The target is an RNA polymerase alpha subunit C-terminal domain-containing protein from Prevotellaceae.

Target sequence: MDKKTEIKDKIDHLISMVNQIEARQNELAGLLEEIKKSANDVLSETFNDPSIFTSIGNVKMSSKLRNILDANKIYTLEEASRYAYDFKKLRGVGNTTYKELLNILEKHSLIE

Starting nanobody, numbered sequentially along the chain: QVQLQESGGGLVQPGGSLRLSCAASGSNFSLYRVGWYRQAPGKQREPVAISDIGGSTAYAEPVKGRFTISRDNAQNKVYLQMNSLKPEDTAVYYCWLDGYSSFDRSWGQGTQVTVSS

In silico complex, binder last:
């Protein structure tokens, strides 16, 4: 096998690998879109709930909790309820502050 | 990360109208909840109008019947038509986009709306 044929075979192999990577990237993008659509369908069932407009400014809470919500640009209880899993990861959020948020959300029927 | 840019704010007399627009860049936002919030001086930011992915709309009580949200998914734009404007509508208006996860939210920089004689 001459060097020209060997080089061509290596180029063809690299092109095949690039095509496989592109196909996998497209497949992942499609799966992400499907997951987002399914999540939106589930979450949209609560869209007509008036809690979507319950501002945290109208809810009694500790100054610490209010400051954390403001710093993270969370302005309604509905927003807070959707990001509850990430709330514990925020700076300054201990168990007391997290439990305060959960109690408020439960009182407003946004969680169980 | 999607970037949002508002336009169409300004000074208007009571009873007047304005149309805000918001352009999204970077991604198709057809699978996002989109909307408008506002923040008056000394107040917290609050929702004004929201359009869900399926085209359903919701409005804050003070603006019902006066404001209309619309979206153009093909152009990645959202609009707020504001009619019968009142001094109480004076605020910075923010375009907002929400992909229903903590890293899939975006806010615009805001556009000032002032309703005054």
């Amino acid at each position: 096998m001459d060097k020209k044929t060997e080089i061509k075979d290596k180029i063809d192999h690299l092109i095949s690998m690039v095509n496989q990577i592109e196909a996998r990237q497209n497949e992942l993008a499609g799966l992400l879109e499907e997951i987002k659509k399914s999540a939106n369908d589930v979450l949209s069932e609560t869209f007509n709930d008036p809690s979507i407009f319950t501002s945290i400014g109208n809810v009694k809470m500790s100054s610490k909790l209010r400051n954390i919500l403001d710093a993270n640009k969370i302005y309604t209880l509905e927003e807070a309820s959707r990001y509850a899993y990430d709330f514990k990861k925020l700076r300054g959020v201990g168990n007391t502050t997290y439990k305060e948020l959960l109690n408020i959300l439960e009182k407003h029927s946004l969680i169980e | 990360q999607v970037q949002l840019q508002e336009s169409g704010g300004g000074l208007v007399q009571p009873g007047g109208s304005l149309r805000l627009s918001c352009a999204a860049s970077g991604s198709n936002f057809s699978l996002y909840r989109v909307g408008w919030y506002r923040q008056a001086p000394g107040k917290q930011r609050e929702p004004v109008a929201i359009s869900d992915i399926g085209g359903s709309t919701a409005y804050a009580e003070p603006v019902k019947g006066r404001f209309t949200i619309s979206r153009d998914n093909a152009q990645n734009k959202v609009y707020l038509q504001m009619n019968s404007l009142k001094p109480e509508d004076t605020a910075v208006y923010y375009c907002w986009l929400d992909g229903y996860s903590s890293f899939d939210r975006s806010w615009g920089q805001g556009t000032q709306v002032t309703v005054s004689s």

All structures and binding effects described here are computed predictions, not measurements.

## Step 1: Ser102→Leu

Carrying Ser102→Leu, the nanobody is predicted to be a stronger binder than the starting design. In CDR3, serine packs against the target's Tyr83 and hydrogen-bonds to Asp86. Leucine touches both, bonds to Asp86 through its backbone, and also reaches the target's Ile74 and Leu90, while the binder's Ser101 picks up a hydrogen bond to Asp86. The likely benefit is that a larger nonpolar side chain covers a hydrophobic patch without sacrificing polar contact. This variant becomes the current lead.

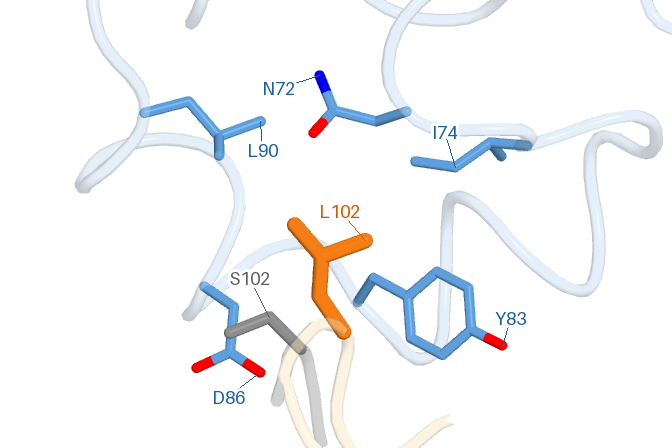
Ser102→Leu, with the old binder laid onto the new pose, showing the old side chain in gray, the new one in orange, and target residues Asn72, Ile74, Tyr83, Asp86 and Leu90 in blue. Here and below, any dashes link polar atoms that lie close in one sampled model; the description keeps to bonds found in a majority of the models.

## Step 2: Arg105→Glu

For the Arg105→Glu variant, predicted affinity declines sharply. This CDR3 arginine hydrogen-bonds to the backbone of the target's Asn72 and Lys73 and lies against Tyr83. Glutamate is shorter, oppositely charged and unable to donate hydrogen bonds to backbone carbonyls, which may explain the loss. The variant cannot be placed reliably on the target, so its contacts are unknown. Arg105 stays.

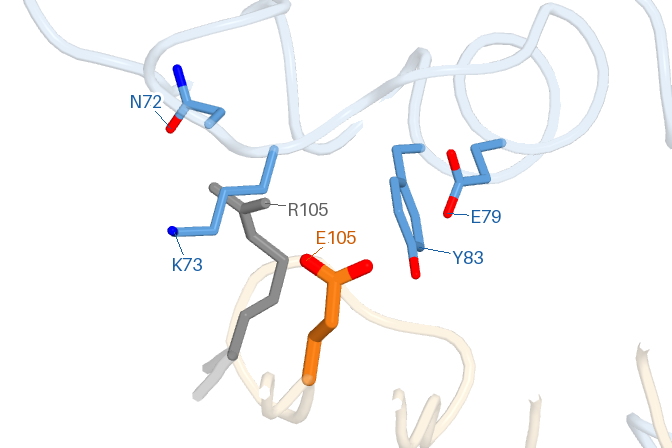
Arg105→Glu, shown with the target's Asn72, Lys73, Glu79 and Tyr83.

## Step 3: Gly54→Ala

The binder carrying Gly54→Ala is computed to bind comparably to the current lead. This CDR2 glycine only grazes the target's Lys36 and Asn40. Alanine's methyl group rests against Asn40, but so small a contact with a polar residue apparently adds little. The mutation is not kept.

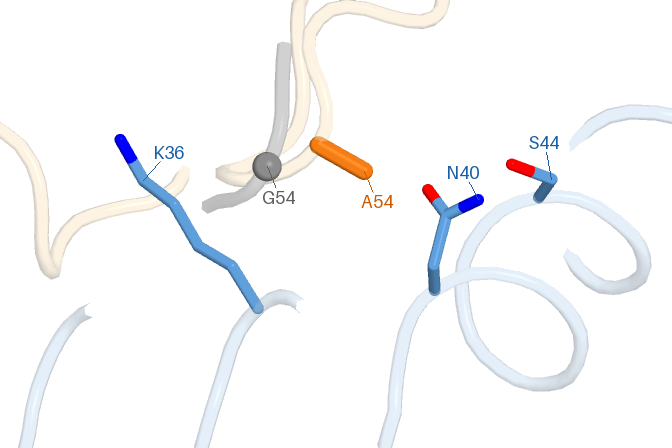
Gly54→Ala beside the target's Lys36, Asn40 and Ser44.

## Step 4: Thr57→Ser

With Thr57→Ser, the nanobody is expected to bind no differently from the current lead. Either residue at this CDR2 position just brushes the target's Phe47, so the methyl group that distinguishes threonine seems to do little at the interface. Thr57 remains.

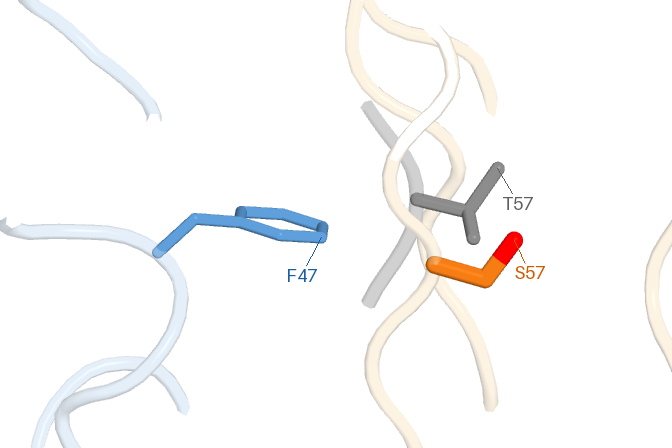
Thr57→Ser near the target's Phe47.

## Step 5: Leu102→Ile

For the Leu102→Ile variant, computed affinity holds steady. Isoleucine preserves the packing on the target's Ile74, Tyr83, Asp86 and Leu90 and the backbone hydrogen bond to Asp86, and it also touches Asn72. The patch appears to accept either branching pattern in a nonpolar side chain of this size. The current lead keeps leucine.

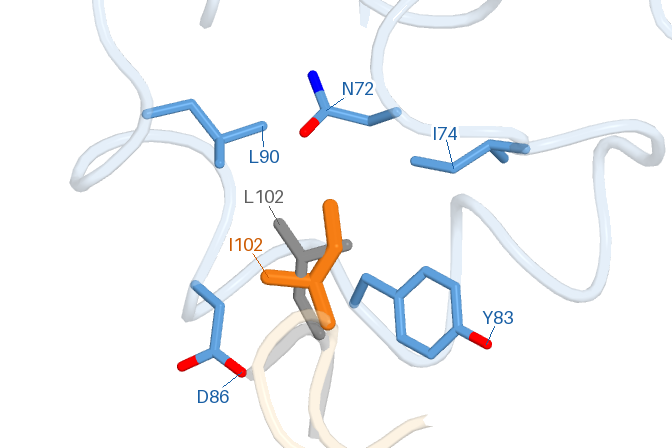
Leu102→Ile among the target's Asn72, Ile74, Tyr83, Asp86 and Leu90.

## Step 6: Ser101→Lys

The binder carrying Ser101→Lys is predicted to bind about as well as the current lead. In CDR3, serine hydrogen-bonds to the target's Asp86. Lysine could in principle form a salt bridge there, yet it only skims Asp86 and Tyr83, and the binder's Phe103 loses contact with the target's Lys89. A nearby opposite charge does not guarantee an ion pair, and the serine bond seems dispensable. The mutation is dropped.

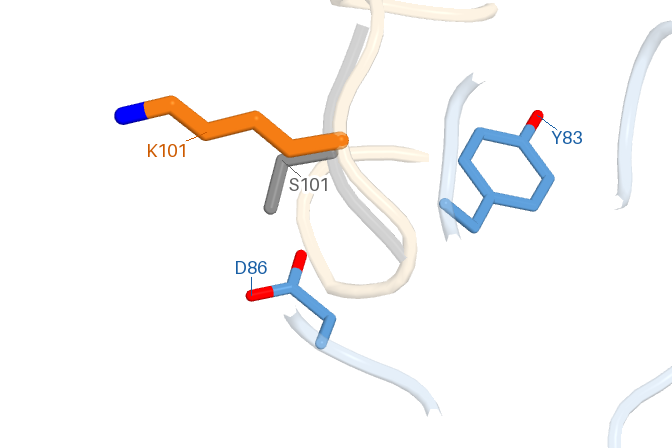
Ser101→Lys next to the target's Tyr83 and Asp86.

## Step 7: Ser30→Gly

Carrying Ser30→Gly, the nanobody is modelled as neither stronger nor weaker than the current lead. This CDR1 serine makes only glancing contact with the target's Leu32 and Lys36, and glycine makes no consistent contact. There appears to be little to lose at this edge of the interface. Ser30 is retained.

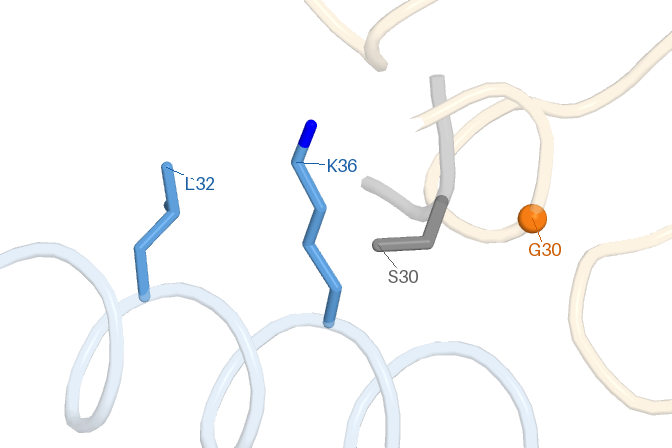
Ser30→Gly near the target's Leu32 and Lys36.

## Step 8: Asp98→Asn

For the Asp98→Asn variant, expected affinity is essentially unchanged. The CDR3 aspartate forms a salt bridge with the target's Arg82, and both packs against and hydrogen-bonds to Tyr83. Neutral asparagine gives these up and makes only faint contact. Meanwhile, the backbone of the binder's Gly99 gains hydrogen bonds to Arg82 and Tyr83. These may compensate, or the salt bridge may be worth little once the cost of stripping water from its charges is paid. The current lead is unchanged.

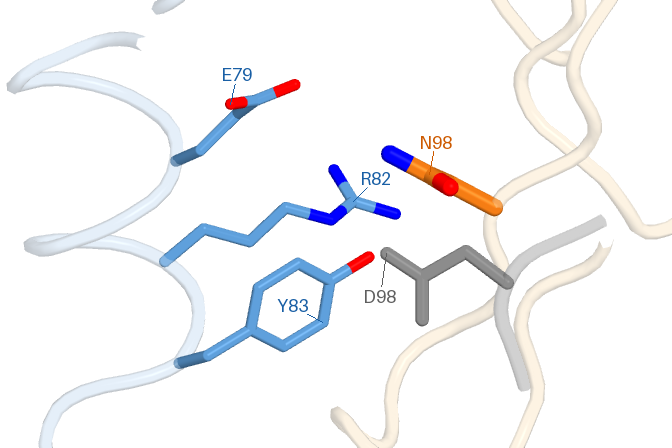
Asp98→Asn with the target's Glu79, Arg82 and Tyr83.

## Step 9: Ile50→Leu

The binder carrying Ile50→Leu is computed to bind more favorably than the current lead. In CDR2, isoleucine sits against a hydrophobic cluster formed by the target's Phe47, Ile52 and Phe53. Leucine touches Phe47 and Ile52 but, in this model, not Phe53, so the contacts do not explain the gain. Branching farther from the backbone may simply give a more comfortable fit. Leu50 joins Leu102 in the current lead.

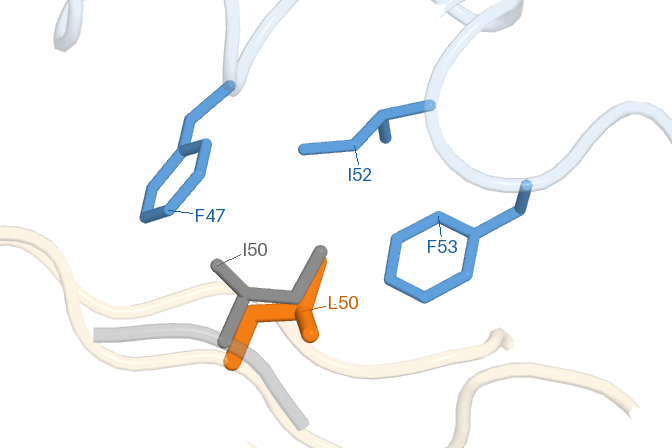
Ile50→Leu against the target's Phe47, Ile52 and Phe53.

## Step 10: Tyr100→Ile

With Tyr100→Ile, the nanobody is expected to be a weaker binder than the current lead. The CDR3 tyrosine packs against the target's Leu43 and Arg82, whereas isoleucine leaves both and touches Lys36. A broad aromatic ring can lie along an arginine side chain, and the shorter isoleucine seems unable to replace it. New contacts elsewhere, including a hydrogen bond from the binder's Asp52 to the target's Asn40, do not make up the difference. Tyr100 stays.

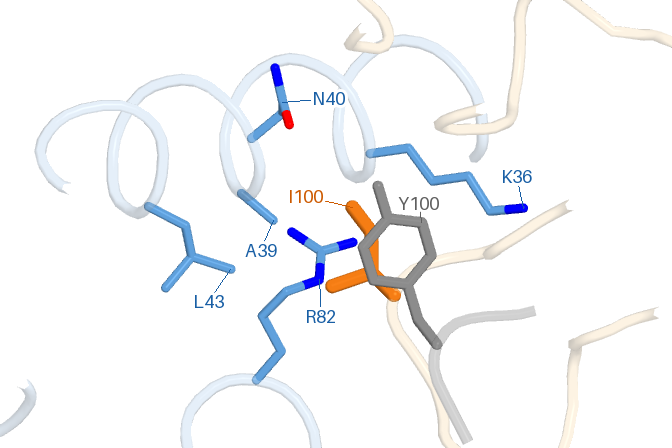
Tyr100→Ile among the target's Lys36, Ala39, Asn40, Leu43 and Arg82.

## Step 11: Ser56→Arg

For the Ser56→Arg variant, modelled affinity stays level. This CDR2 serine hydrogen-bonds to the target's Asn40 and Ser44 and touches Phe47. Arginine loses the hydrogen bonds but packs on Ser44 and Phe47. The exchange looks roughly even, perhaps because water can satisfy these polar groups just as well. The mutation is set aside.

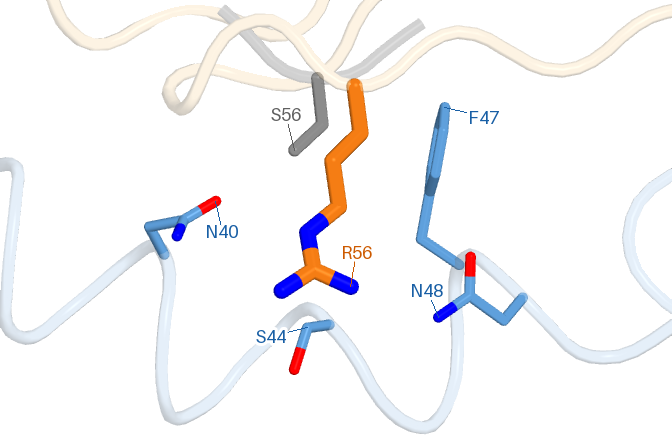
Ser56→Arg beside the target's Asn40, Ser44, Phe47 and Asn48.

## Step 12: Leu31→Ile

The binder carrying Leu31→Ile is computed to bind much like the current lead. Leucine in CDR1 packs against the target's Leu32, while isoleucine has no lasting contact. Together with the result at position 30, this suggests that this stretch of CDR1 contributes little. Leu31 remains.

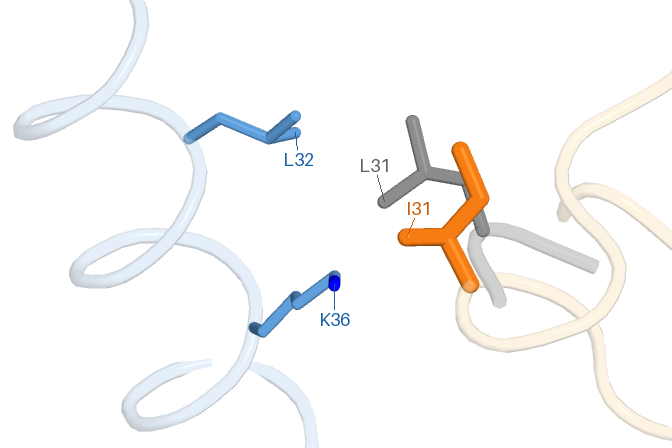
Leu31→Ile near the target's Leu32 and Lys36.

## Step 13: Asp98→Gly

Carrying Asp98→Gly, the nanobody is predicted to bind more strongly than the current lead. The aspartate's salt bridge to the target's Arg82 and its contacts with Tyr83 disappear. Instead, the backbone of Gly98 hydrogen-bonds to Arg82, and that of Gly99 to Arg82 and Tyr83. The binder's Arg33 also packs on Arg82, while its Asp52 and Tyr100 lose touch with the target's Leu43.

Asparagine also removes the charge and allows the Gly99 bonds, with no predicted gain, so those changes alone are unlikely to be the cause. Glycine's small size and flexibility may let the main chain settle better against Arg82. Gly98 is carried into the current lead.

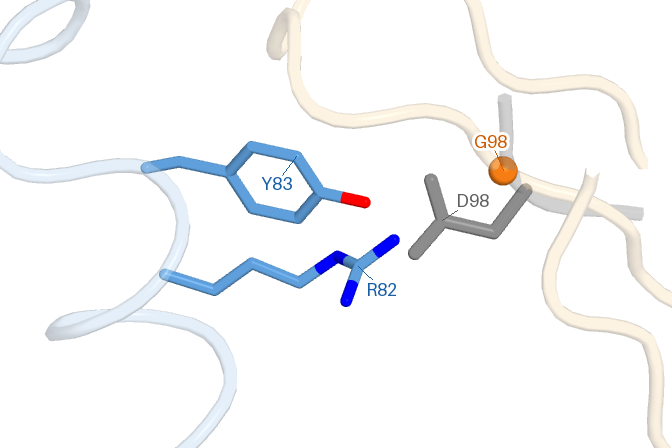
Asp98→Gly with the target's Arg82 and Tyr83.

## Step 14: Arg105→Tyr

For the Arg105→Tyr variant, predicted affinity falls steeply. Tyrosine keeps a hydrogen bond to the backbone of the target's Asn72, but loses arginine's bond to Lys73 and its packing on Tyr83. A lone hydroxyl on a rigid ring seems a poor substitute for a positively charged guanidinium group that donates hydrogen bonds in several directions. The current lead retains Arg105.

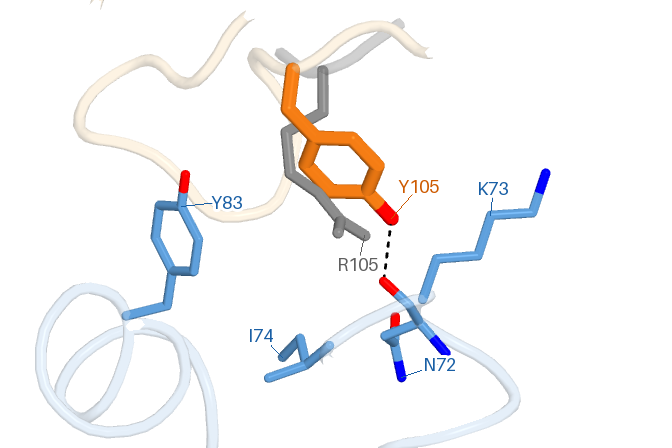
Arg105→Tyr beside the target's Asn72, Lys73, Ile74 and Tyr83.

## Step 15: Ala58→Met

The binder carrying Ala58→Met is computed to bind less favorably than the current lead. This CDR2 alanine sits against the target's Phe47 and Phe53. Methionine touches both and reaches Asn48, but the binder's Leu50, which contacts Phe53 in the current lead's model, loses that contact, and its Tyr100 shifts off the target's Arg82. The longer side chain may crowd a surface that already fits closely. Ala58 stays.

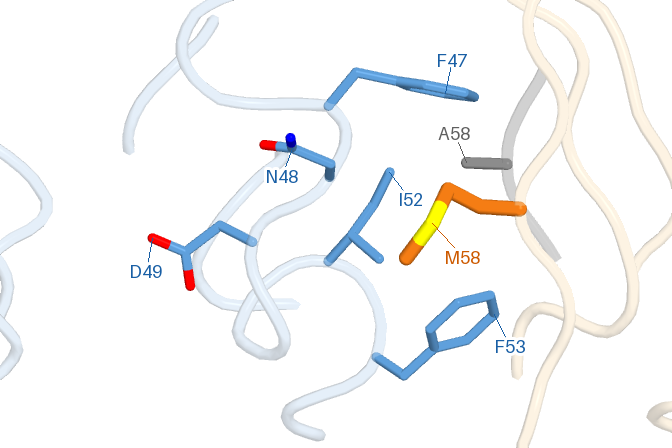
Ala58→Met among the target's Phe47, Asn48, Asp49, Ile52 and Phe53.

## Step 16: Leu102→Pro

With Leu102→Pro, the nanobody is expected to be a weaker binder than the current lead. Proline still touches the target's Tyr83, Asp86 and Leu90, but misses Ile74 and loses the backbone hydrogen bond to Asp86. The binder's neighboring Ser101 and Phe103 also lose their contacts with Asp86. Proline has no backbone NH and restricts the loop's shape, so it likely lacks both the reach and the bonding that leucine and isoleucine share. The mutation is discarded.

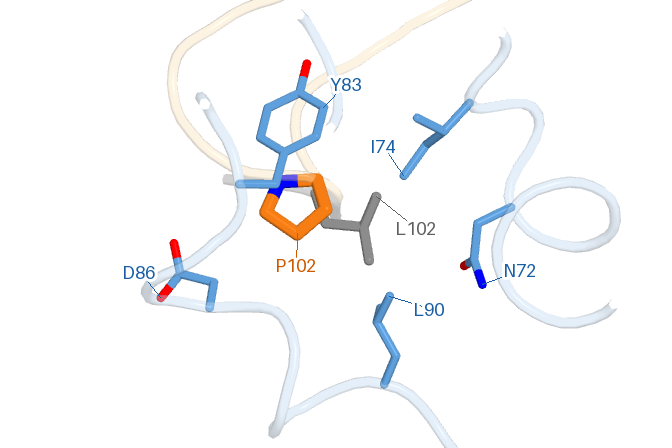
Leu102→Pro among the target's Asn72, Ile74, Tyr83, Asp86 and Leu90.

## Step 17: Arg105→Trp

For the Arg105→Trp variant, computed affinity drops by a wide margin. Tryptophan packs on the target's Lys73, Ile74 and Tyr83 and hydrogen-bonds to Tyr83, but lacks arginine's bonds to the backbone of Asn72 and Lys73. The binder's Tyr100 also loses contact with the target's Arg82. Taken with glutamate and tyrosine, this suggests that the site depends on arginine's charge and hydrogen-bonding geometry, which added bulk cannot supply. Arg105 is kept.

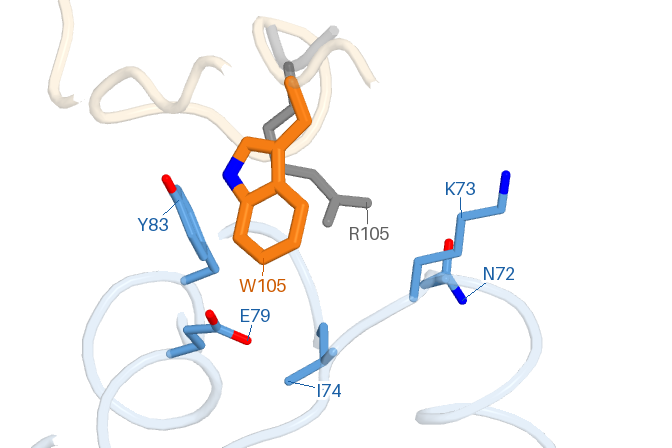
Arg105→Trp with the target's Asn72, Lys73, Ile74, Glu79 and Tyr83.

## The resulting design

The best design overall combines Ile50→Leu, Asp98→Gly and Ser102→Leu. It is predicted to bind far better than the starting nanobody, although its modelled interface is only moderately confident.

Final sequence: QVQLQESGGGLVQPGGSLRLSCAASGSNFSLYRVGWYRQAPGKQREPVALSDIGGSTAYAEPVKGRFTISRDNAQNKVYLQMNSLKPEDTAVYYCWLGGYSLFDRSWGQGTQVTVSS

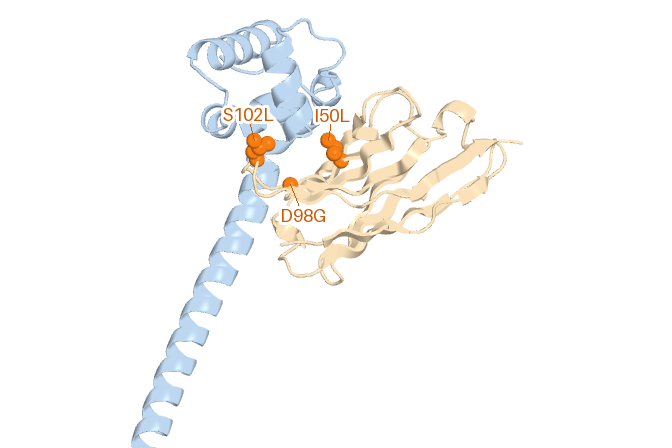
The whole final complex, with the target in pale blue, the binder in pale orange, and side chains that differ from the start as orange spheres.

## What the predictions favor

Much of the interface rests on CDR3. The predictions most strongly favor Arg105, bonded to the backbone of the target's Asn72 and Lys73. They also favor leucine or isoleucine at 102 to cover the target's Ile74, Tyr83 and Leu90 while bonding to Asp86 through the backbone. Against the target's Arg82, they favor glycine at 98 and tyrosine's ring at 100.

In CDR2, the target's cluster of Phe47, Ile52 and Phe53 is best served by leucine at 50 and a small residue such as alanine at 58. The binder's Arg33 pairs with the target's Glu78, and framework residues Tyr37, Pro47 and Trp107 extend the contact surface, but their importance is untested. Binder positions 30, 31, 54, 56, 57 and 101 tolerate the mutations tried without gaining from them.

The predictions argue against acidic or aromatic replacements at 105, proline at 102, isoleucine at 100 and a long side chain at 58. On this target, close fit and well-placed bonds involving the backbone appear to matter more than extra bulk or the promise of a salt bridge.